Substitutions in a minibinder against a Cuscuta ACB domain-containing protein

The target is an ACB domain-containing protein from Cuscuta sect. Cleistogrammica, or possibly one domain of it.

Target sequence: MGLKEEFEEHAAKAKLLPESTPNEDQLILYGLYKQATVGKVNTDRPGIFSMKERAKWDAWKAVEGKTKDEAMNDYITKVKALHETATSS

Starting binder: SAEDSRIAASILEKFYERNKGRMSAEEAREVLKAIEDAKANKLSAKEIDDILDYIMSKDLGDYTLNLNAEFDEAGRRAKLARLAKYFQ

The predicted pose of the binder on its target:
Amino acid sequence: MGLKEEFEEHAAKAKLLPESTPNEDQLILYGLYKQATVGKVNTDRPGIFSMKERAKWDAWKAVEGKTKDEAMNDYITKVKALHETATSS
Amino acid sequence: SAEDSRIAASILEKFYERNKGRMSAEEAREVLKAIEDAKANKLSAKEIDDILDYIMSKDLGDYTLNLNAEFDEAGRRAKLARLAKYFQ
């Protein structure tokens, strides 16, 4: 299975994570997904009042130094870890 | 509504006066612009809701980020009433 195919598989599995998944983990997945699919941030940081969108943008900005392949690998690793935590609880 | 915008402007002015000594340049610029826009009735209901959440997080410590939250008109009006009373 190639990296992109494995990434897409885990993107589908990420949708199965419980709603109780911590916001911090959801933001980490969001940032890696954007870096993997878009690359580095290409929009301006949202204004201070848009707290949700700003948190999402900041999560994407935080991983802009990763290549798309690195972001795919880290995303896959994070999804696996979160599912392991959900199964063990 | 124009009434909600007037209330939001009043809340923002009081928030600014209370916090201006500890605001970053970015925060001060954004808050002052929001005051101007509220007075001109240029803010949408969603924008007002976002502003109220911000003020609650900063002054009341009453903040829970909810990535799945949807705009709620009743919730916005409750926040307006609460903050108007808080800043009396």

All structures and outcomes here are computed predictions, and none has been tested by experiment.

1. In the binder's second helix, Glu26 and Glu30 both lie against target Ile48, and Glu26 forms a salt bridge with target Arg54. How does E26R+E30S compare with the parent, the best design so far? Prediction: The pair is tolerated, ranking about level, and the parent is replaced only when a mutant ranks higher. Arg26 makes no lasting contact, while Ser30 touches target Ile48 and Phe49. The salt bridge seems dispensable, unless Ser30 offsets its loss.

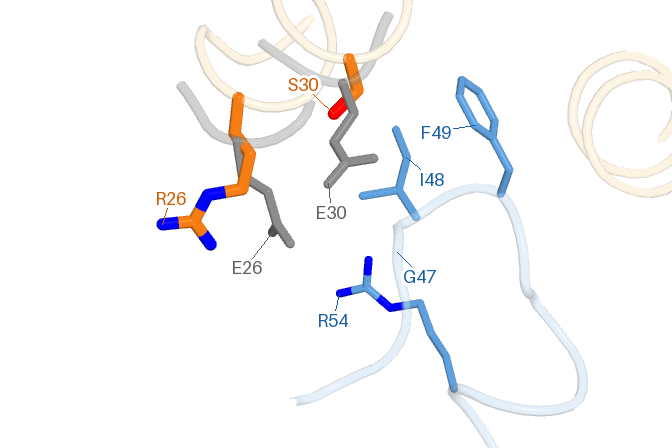
E26R+E30S near target Ile48, Phe49 and Arg54, with old side chains gray, new ones orange and target residues blue. Only one of the repeated predictions is pictured each time, with dashes for its possible hydrogen bonds; the description keeps to bonds found in a majority of the models.

2. Binder Glu26 meets target Ile48 and Arg54, and Tyr63, in a binder loop, rests on target Met51. What does E26Y+Y63W do? Prediction: This mutant scores above the parent and replaces it. Tyr26 keeps the Ile48 contact without the salt bridge, Trp63 stays on Met51, and binder Leu67 gains a backbone hydrogen bond to target Asn23. Broad aromatic rings plausibly cover these nonpolar side chains better, though neither substitution can be credited alone.

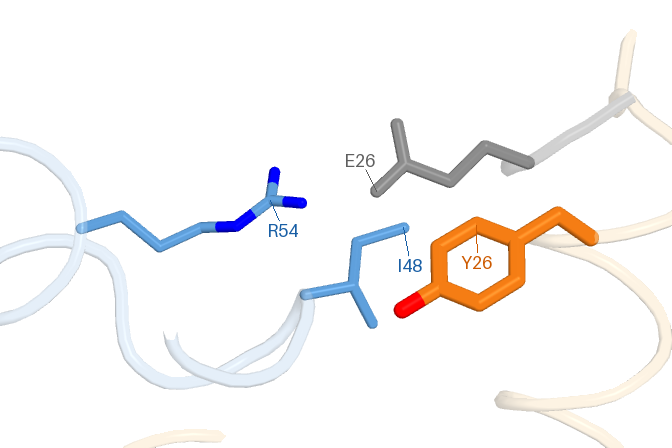
E26Y beside target Ile48 and Arg54.

3. The binder's loop residue Leu65 touches target Asn23, Leu27 and Lys52, and hydrogen-bonds to Asn23 through its backbone. What follows from L65R? Prediction: The mutant ranks lower. Arg65 retains the backbone bond but none of the packing. Binder Leu67 loses its bond to Asn23 and its contacts with target Gln26 and Lys56, although binder Asn68 gains a hydrogen bond to Gln26. A positive charge probably fits poorly between a leucine and a lysine.

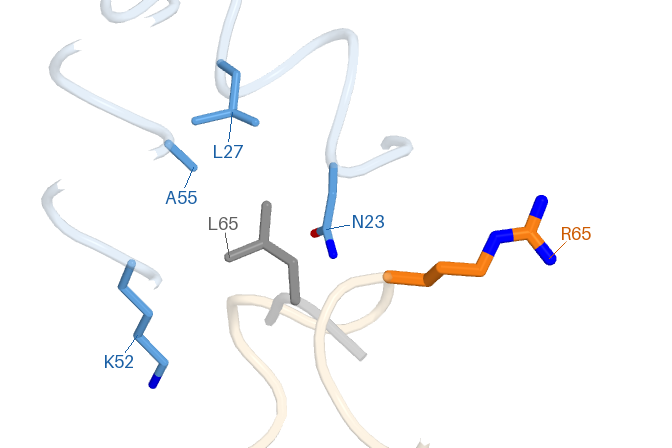
L65R among target Asn23, Leu27, Lys52 and Ala55.

4. Further along the loop, binder Ala69 makes a backbone hydrogen bond to target Lys52. How does A69D fare? Prediction: It is tolerated, with essentially no change in rank, and is not kept. Asp69 preserves the bond and adds a salt bridge to Lys52. An exposed charge pair may gain little over leaving both groups in water.

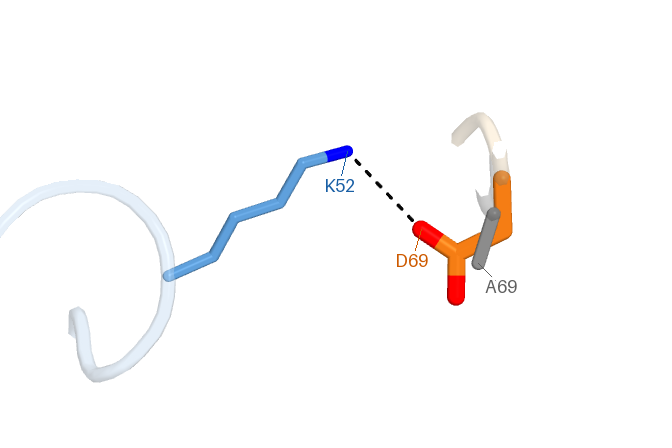
A69D next to target Lys52.

5. Besides its backbone bond to target Asn23, binder Leu67 nestles among target Asn23, Gln26, Leu27, Lys52 and Lys56. Its neighbour Asn68 only grazes target Glu19 and Gln26. What is expected of L67Y+N68I? Prediction: The mutant scores far below the parent and cannot be placed reliably on the target. Tyrosine may be too bulky for the site, isoleucine may disturb the loop, or both.

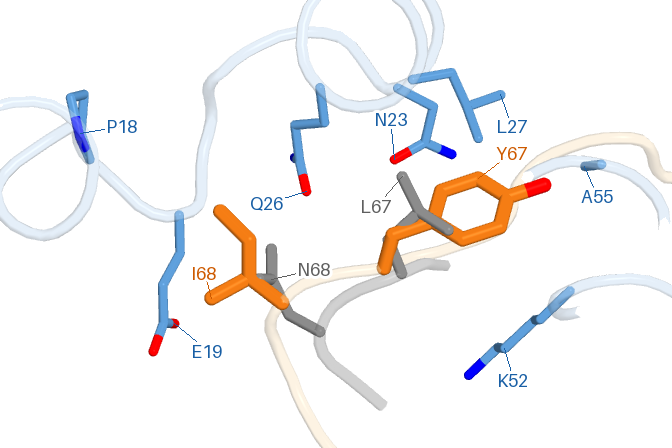
L67Y+N68I with target Glu19, Asn23, Gln26, Leu27 and Lys52.

6. Binder Glu30 lies against target Ile48 and Phe49, while Leu67 occupies the site around target Leu27. Where does E30K+L67K rank? Prediction: It ranks much lower. Lys30 keeps both contacts, but Lys67 leaves the site and merely brushes target Glu19. The backbone bonds from binder Leu65 to target Asn23 and from binder Ala69 to target Lys52 also disappear. The losses cluster in the loop, suggesting that Lys67 is unwelcome beside target Lys52 and Lys56.

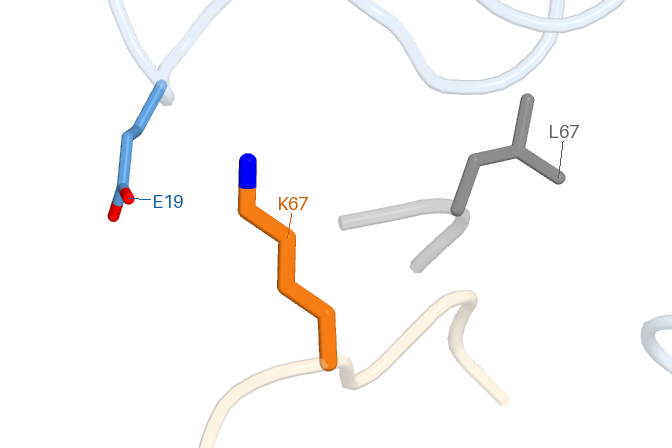
L67K near target Glu19, with the old binder overlaid on the new pose.

7. Ile51, in the binder's third helix, touches target Phe49, and binder Trp63 covers target Met51. What happens with I51F+W63F? Prediction: The pair is predicted to be severely damaging, and the binding mode becomes uncertain. Both positions stay hydrophobic, so shape is the likelier issue: Phe51 could crowd the target's ring, while Phe63 offers less surface than tryptophan.

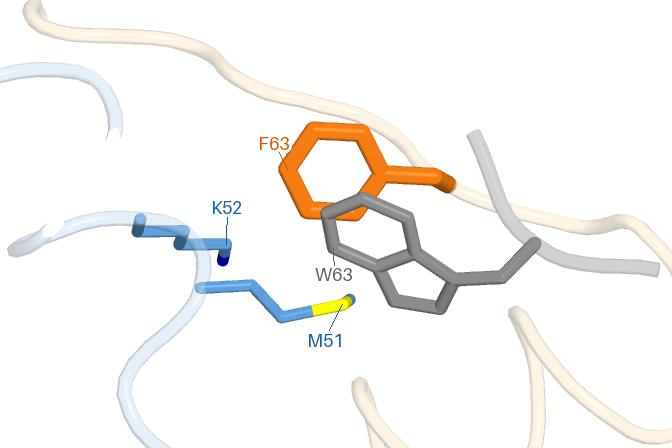
W63F beside target Met51 and Lys52.

8. Asp50, in the binder's third helix, flanks target Phe49, and Leu67 contacts five target residues around Leu27. How does D50R+L67A compare? Prediction: It falls far below the parent, with no dependable placement. Alanine would leave the leucine's site largely empty, a plausible cause, but the charge reversal at position 50 may contribute too.

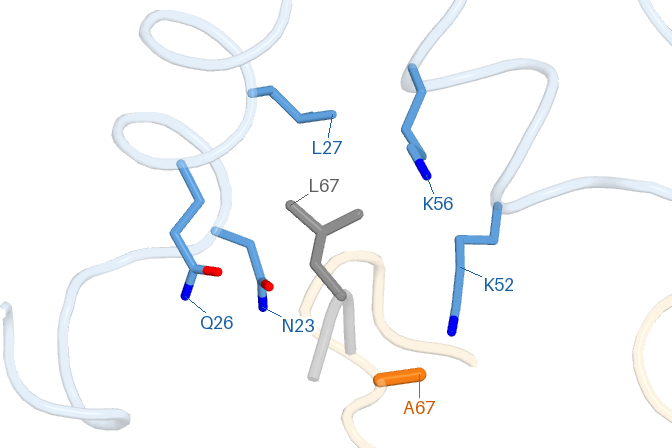
L67A among target Asn23, Gln26, Leu27, Lys52 and Lys56, with the mutant overlaid on the parent's pose.

9. In the binder's loop, Trp63 leans on target Met51, and Leu65 on target Asn23, Leu27 and Lys52. What is the effect of W63V+L65V? Prediction: The mutant scores below the parent. Val63 makes no consistent contact, and Val65 keeps only the Lys52 contact and the backbone bond to Asn23. Binder Asn66 gains a backbone bond to Lys52, but binder Leu67 loses its bond to Asn23 and binder Glu30 slips off target Phe49. The valines seem too short to span the same surface.

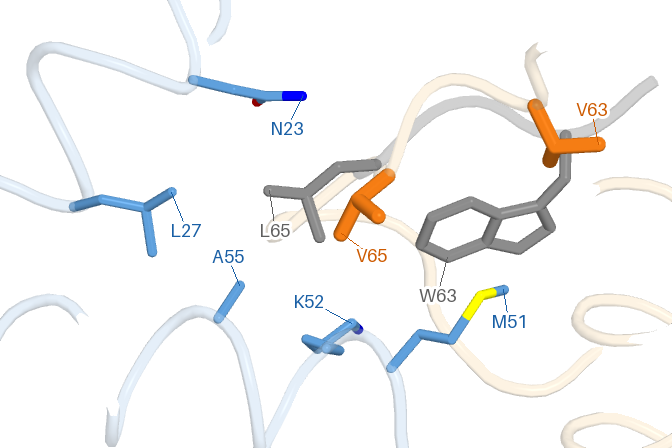
W63V+L65V with target Asn23, Leu27, Met51 and Lys52.

10. Tyr54, in the binder's third helix, touches target Ile48, Phe49 and Met51, and binder Asp50 borders Phe49. What does D50Y+Y54S bring? Prediction: The substitutions are predicted to be very damaging, leaving no trustworthy model of the complex. Serine cannot replace a ring that spans three hydrophobic side chains, and a tyrosine one turn away evidently fails to compensate or adds trouble of its own.

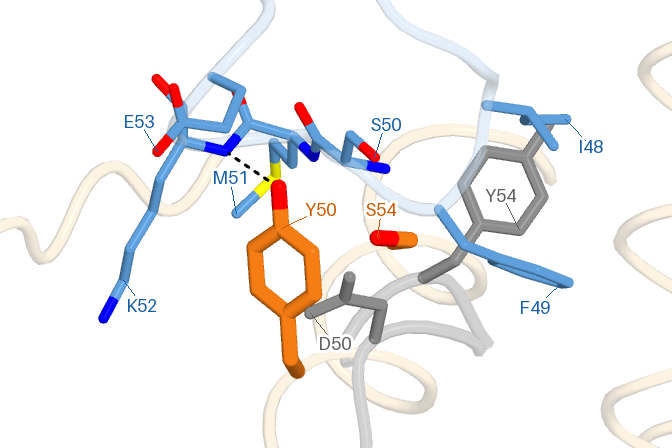
D50Y+Y54S near target Ile48, Phe49, Ser50 and Met51.

11. Binder Asp50 and Tyr54 both meet target Phe49, with Tyr54 also reaching Ile48 and Met51. How does D50Y+Y54Q rank? Prediction: This mutant also ranks far lower and lacks a well-defined position. Glutamine is longer than serine but has no aromatic face, which fits a need for the ring at position 54. However, both mutants carry D50Y, so it could equally be responsible.

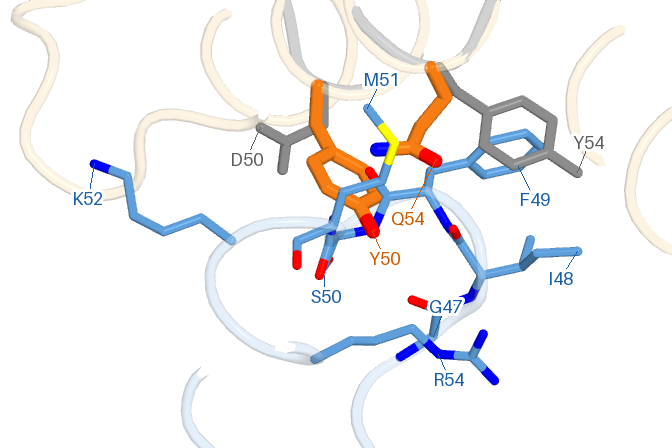
D50Y+Y54Q near target Ile48, Phe49 and Met51, with the mutant superimposed on the parent's pose.

12. Binder Leu67 sits among target Asn23, Gln26, Leu27, Lys52 and Lys56, its backbone bonded to Asn23. What does L67M do by itself? Prediction: It is predicted to be advantageous, and the mutant becomes the parent. Met67 keeps all these contacts and adds a backbone bond to Lys52. Binder Asn66 also gains a backbone bond to Lys52, and binder Asn68 hydrogen-bonds to the backbone of target Glu19. A flexible, unbranched hydrophobic chain probably fills the site while letting the loop settle more closely.

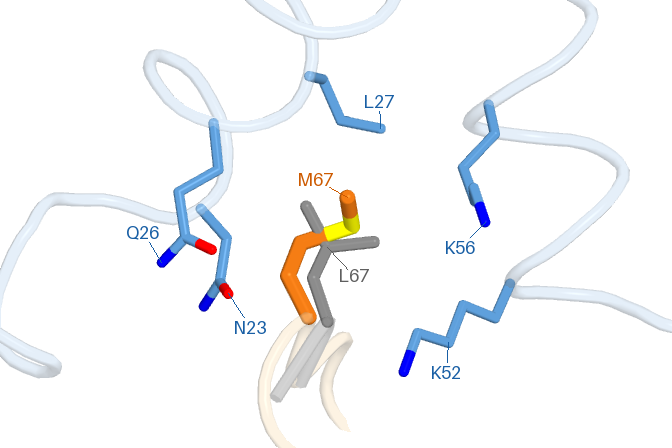
L67M among target Asn23, Gln26, Leu27, Lys52 and Lys56.

13. Binder Met67 now fills that site, with backbone bonds to target Asn23 and Lys52. What is the outcome of M67Q? Prediction: The mutant scores far below the parent. Gln67 only skims Lys52, binder Leu65 loses its Asn23 bond and its contact with target Leu27, and binder Asn68 lets go of target Glu19. Glutamine is close to methionine in size, so its polarity is the likely problem.

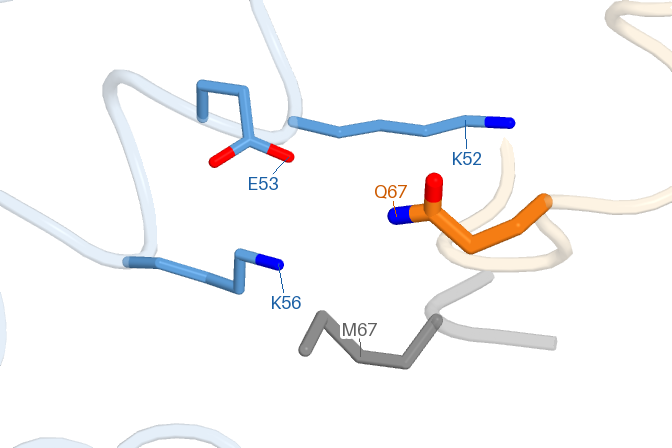
M67Q near target Lys52, Glu53 and Lys56, with the old binder overlaid on the new pose.

14. In the binder's third helix, its own Ile48 has no regular contact with the target, while Ser57 touches target Met51. How does I48M+S57K fare? Prediction: It ranks higher and is adopted as the parent. Met48 likewise makes no lasting contact, Lys57 stays on Met51, and binder Asn66 loses its backbone bond to target Lys52. The contacts do not explain the gain. Lysine's long carbon chain might cover Met51 better, or Met48 might act within the binder.

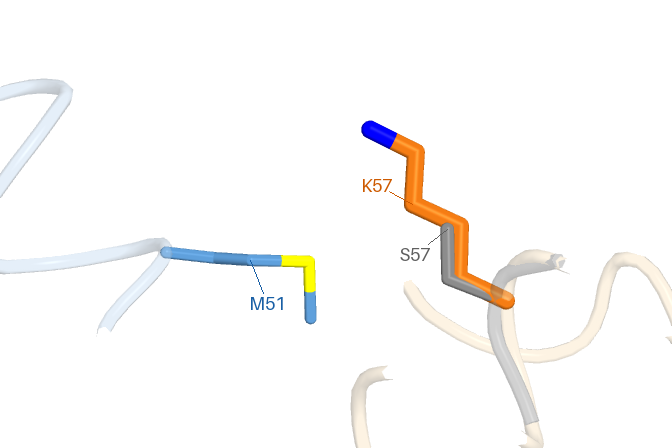
S57K beside target Met51.

15. Binder Asp50 adjoins target Phe49, and Leu65 lies against target Asn23, Leu27 and Lys52 while bonding to Asn23. What results from D50T+L65F? Prediction: The mutant ranks far lower, and its placement is unresolved. A rigid ring may not fit the leucine's space, and threonine, branched near the backbone, may strain the helix. The two effects cannot be separated.

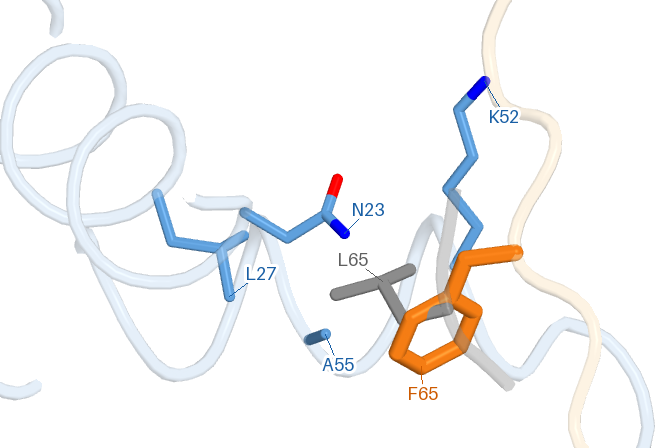
L65F among target Asn23, Leu27, Lys52 and Ala55, with the mutant overlaid on the parent's pose.

16. In the binder's loop, Asn68 touches target Glu19 and hydrogen-bonds to its backbone. What does N68Q, one methylene longer, do? Prediction: It is predicted to be strongly damaging. Gln68 still touches Glu19, but its hydrogen bond goes to target Gln26 instead. The longer chain may misalign the amide with the Glu19 backbone, though this small shift hardly explains so large a drop.

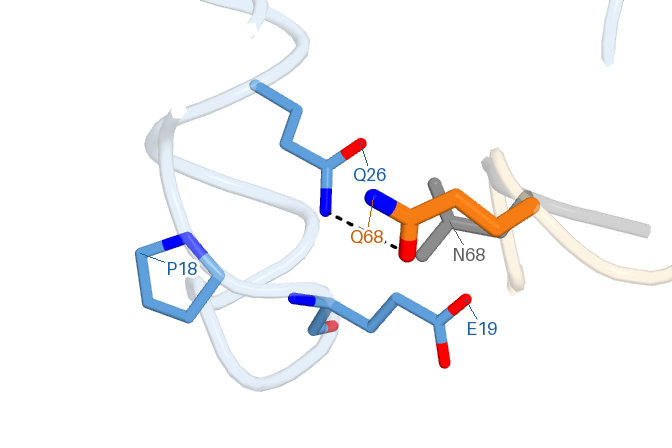
N68Q near target Pro18, Glu19 and Gln26.

17. Binder Leu65 bonds to target Asn23 and packs against it, Leu27 and Lys52, whereas binder Asn66 only brushes Asn23 and Lys52. Where does L65N+N66H stand? Prediction: It scores far below the parent. Neither new residue holds a contact, and binder Met67 loses its Asn23 bond along with its contacts to target Gln26 and Lys56. As with L65R, removing the hydrophobic side chain seems to unseat position 67, although His66 may share the blame.

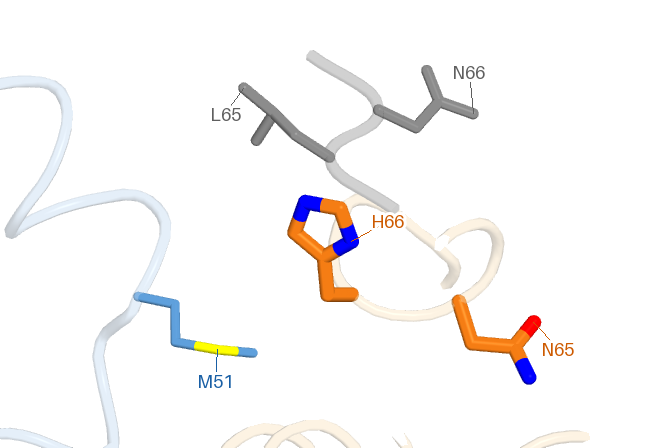
L65N+N66H near target Met51, with the old binder superimposed on the new pose.

18. Binder Asn68 rests against target Glu19, hydrogen-bonded to its backbone. How does N68L compare? Prediction: The mutant ranks much lower, with no credible docked arrangement. Leucine is similar in shape, but its side chain cannot hydrogen-bond. Together with N68Q, this suggests that both the amide and its short reach matter. It also means that N68I could account for the result of mutant 5.

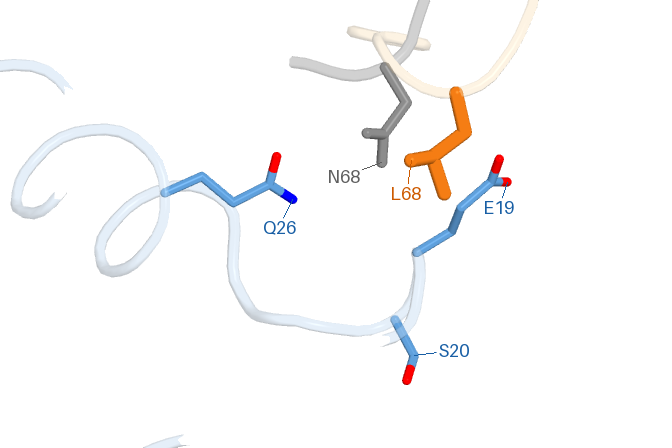
N68L near target Glu19, Ser20 and Gln26, with the mutant overlaid on the parent's pose.

19. Binder Asp50 touches target Phe49, and the backbone of binder Ala69 bonds to target Lys52. What comes of D50V+A69M? Prediction: The pair scores far below the parent, and the binder's position is left in doubt. Valine may weaken the helix, or methionine may disturb the loop. Every mutant lacking Asp50 drops sharply, but each carries a second substitution, so its importance remains an inference.

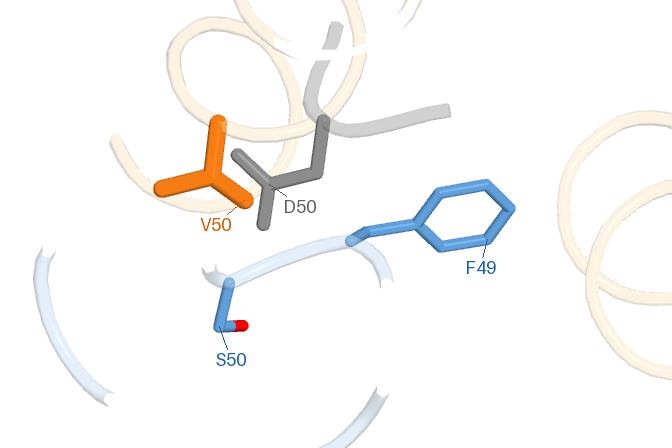
D50V beside target Phe49 and Ser50.

The best design is mutant 14, which carries E26Y+I48M+S57K+Y63W+L67M relative to the start. It ranks far higher than the starting binder, and its interface is predicted with confidence.

Final binder: SAEDSRIAASILEKFYERNKGRMSAYEAREVLKAIEDAKANKLSAKEMDDILDYIMKKDLGDWTLNMNAEFDEAGRRAKLARLAKYFQ

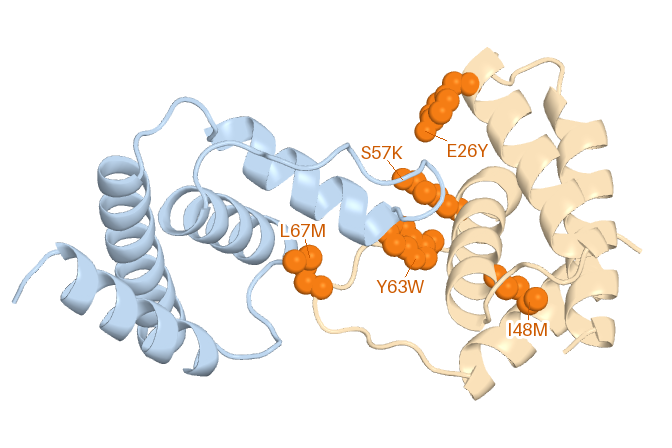
The final complex, with the target pale blue, the binder pale orange and side chains that differ from the start shown as orange spheres.

The predictions favor a binder that engages two parts of this target. The first is the hydrophobic patch of Ile48, Phe49 and Met51. Binder Tyr26, Glu27 and Glu30 meet Ile48, while Glu30, Val31, Ala34, Asp50 and Ile51 surround Phe49. Tyr54 spans all three target residues, and Lys57 and Trp63 cover Met51. Large aromatics at binder positions 26, 54 and 63 appear to suit this surface, and Asp50 and Ile51 are safest left alone, though all of this rests on paired substitutions.

The second is the site around target Asn23, Gln26, Leu27, Lys52 and Lys56, which the binder's loop grips with hydrophobic side chains and backbone hydrogen bonds from positions 65, 67 and 69. Here the predictions favor leucine at 65, methionine over leucine at 67, and asparagine at 68 to reach the backbone of target Glu19. They argue against charged or polar side chains at 65 and 67, and against lengthening Asn68 or making it hydrophobic. Smaller or aromatic residues at 65 and 67 also do poorly, though only tested in pairs. Salt bridges to target Arg54 or Lys52 show no clear predicted benefit, so close nonpolar packing and well-placed hydrogen bonds appear to matter more.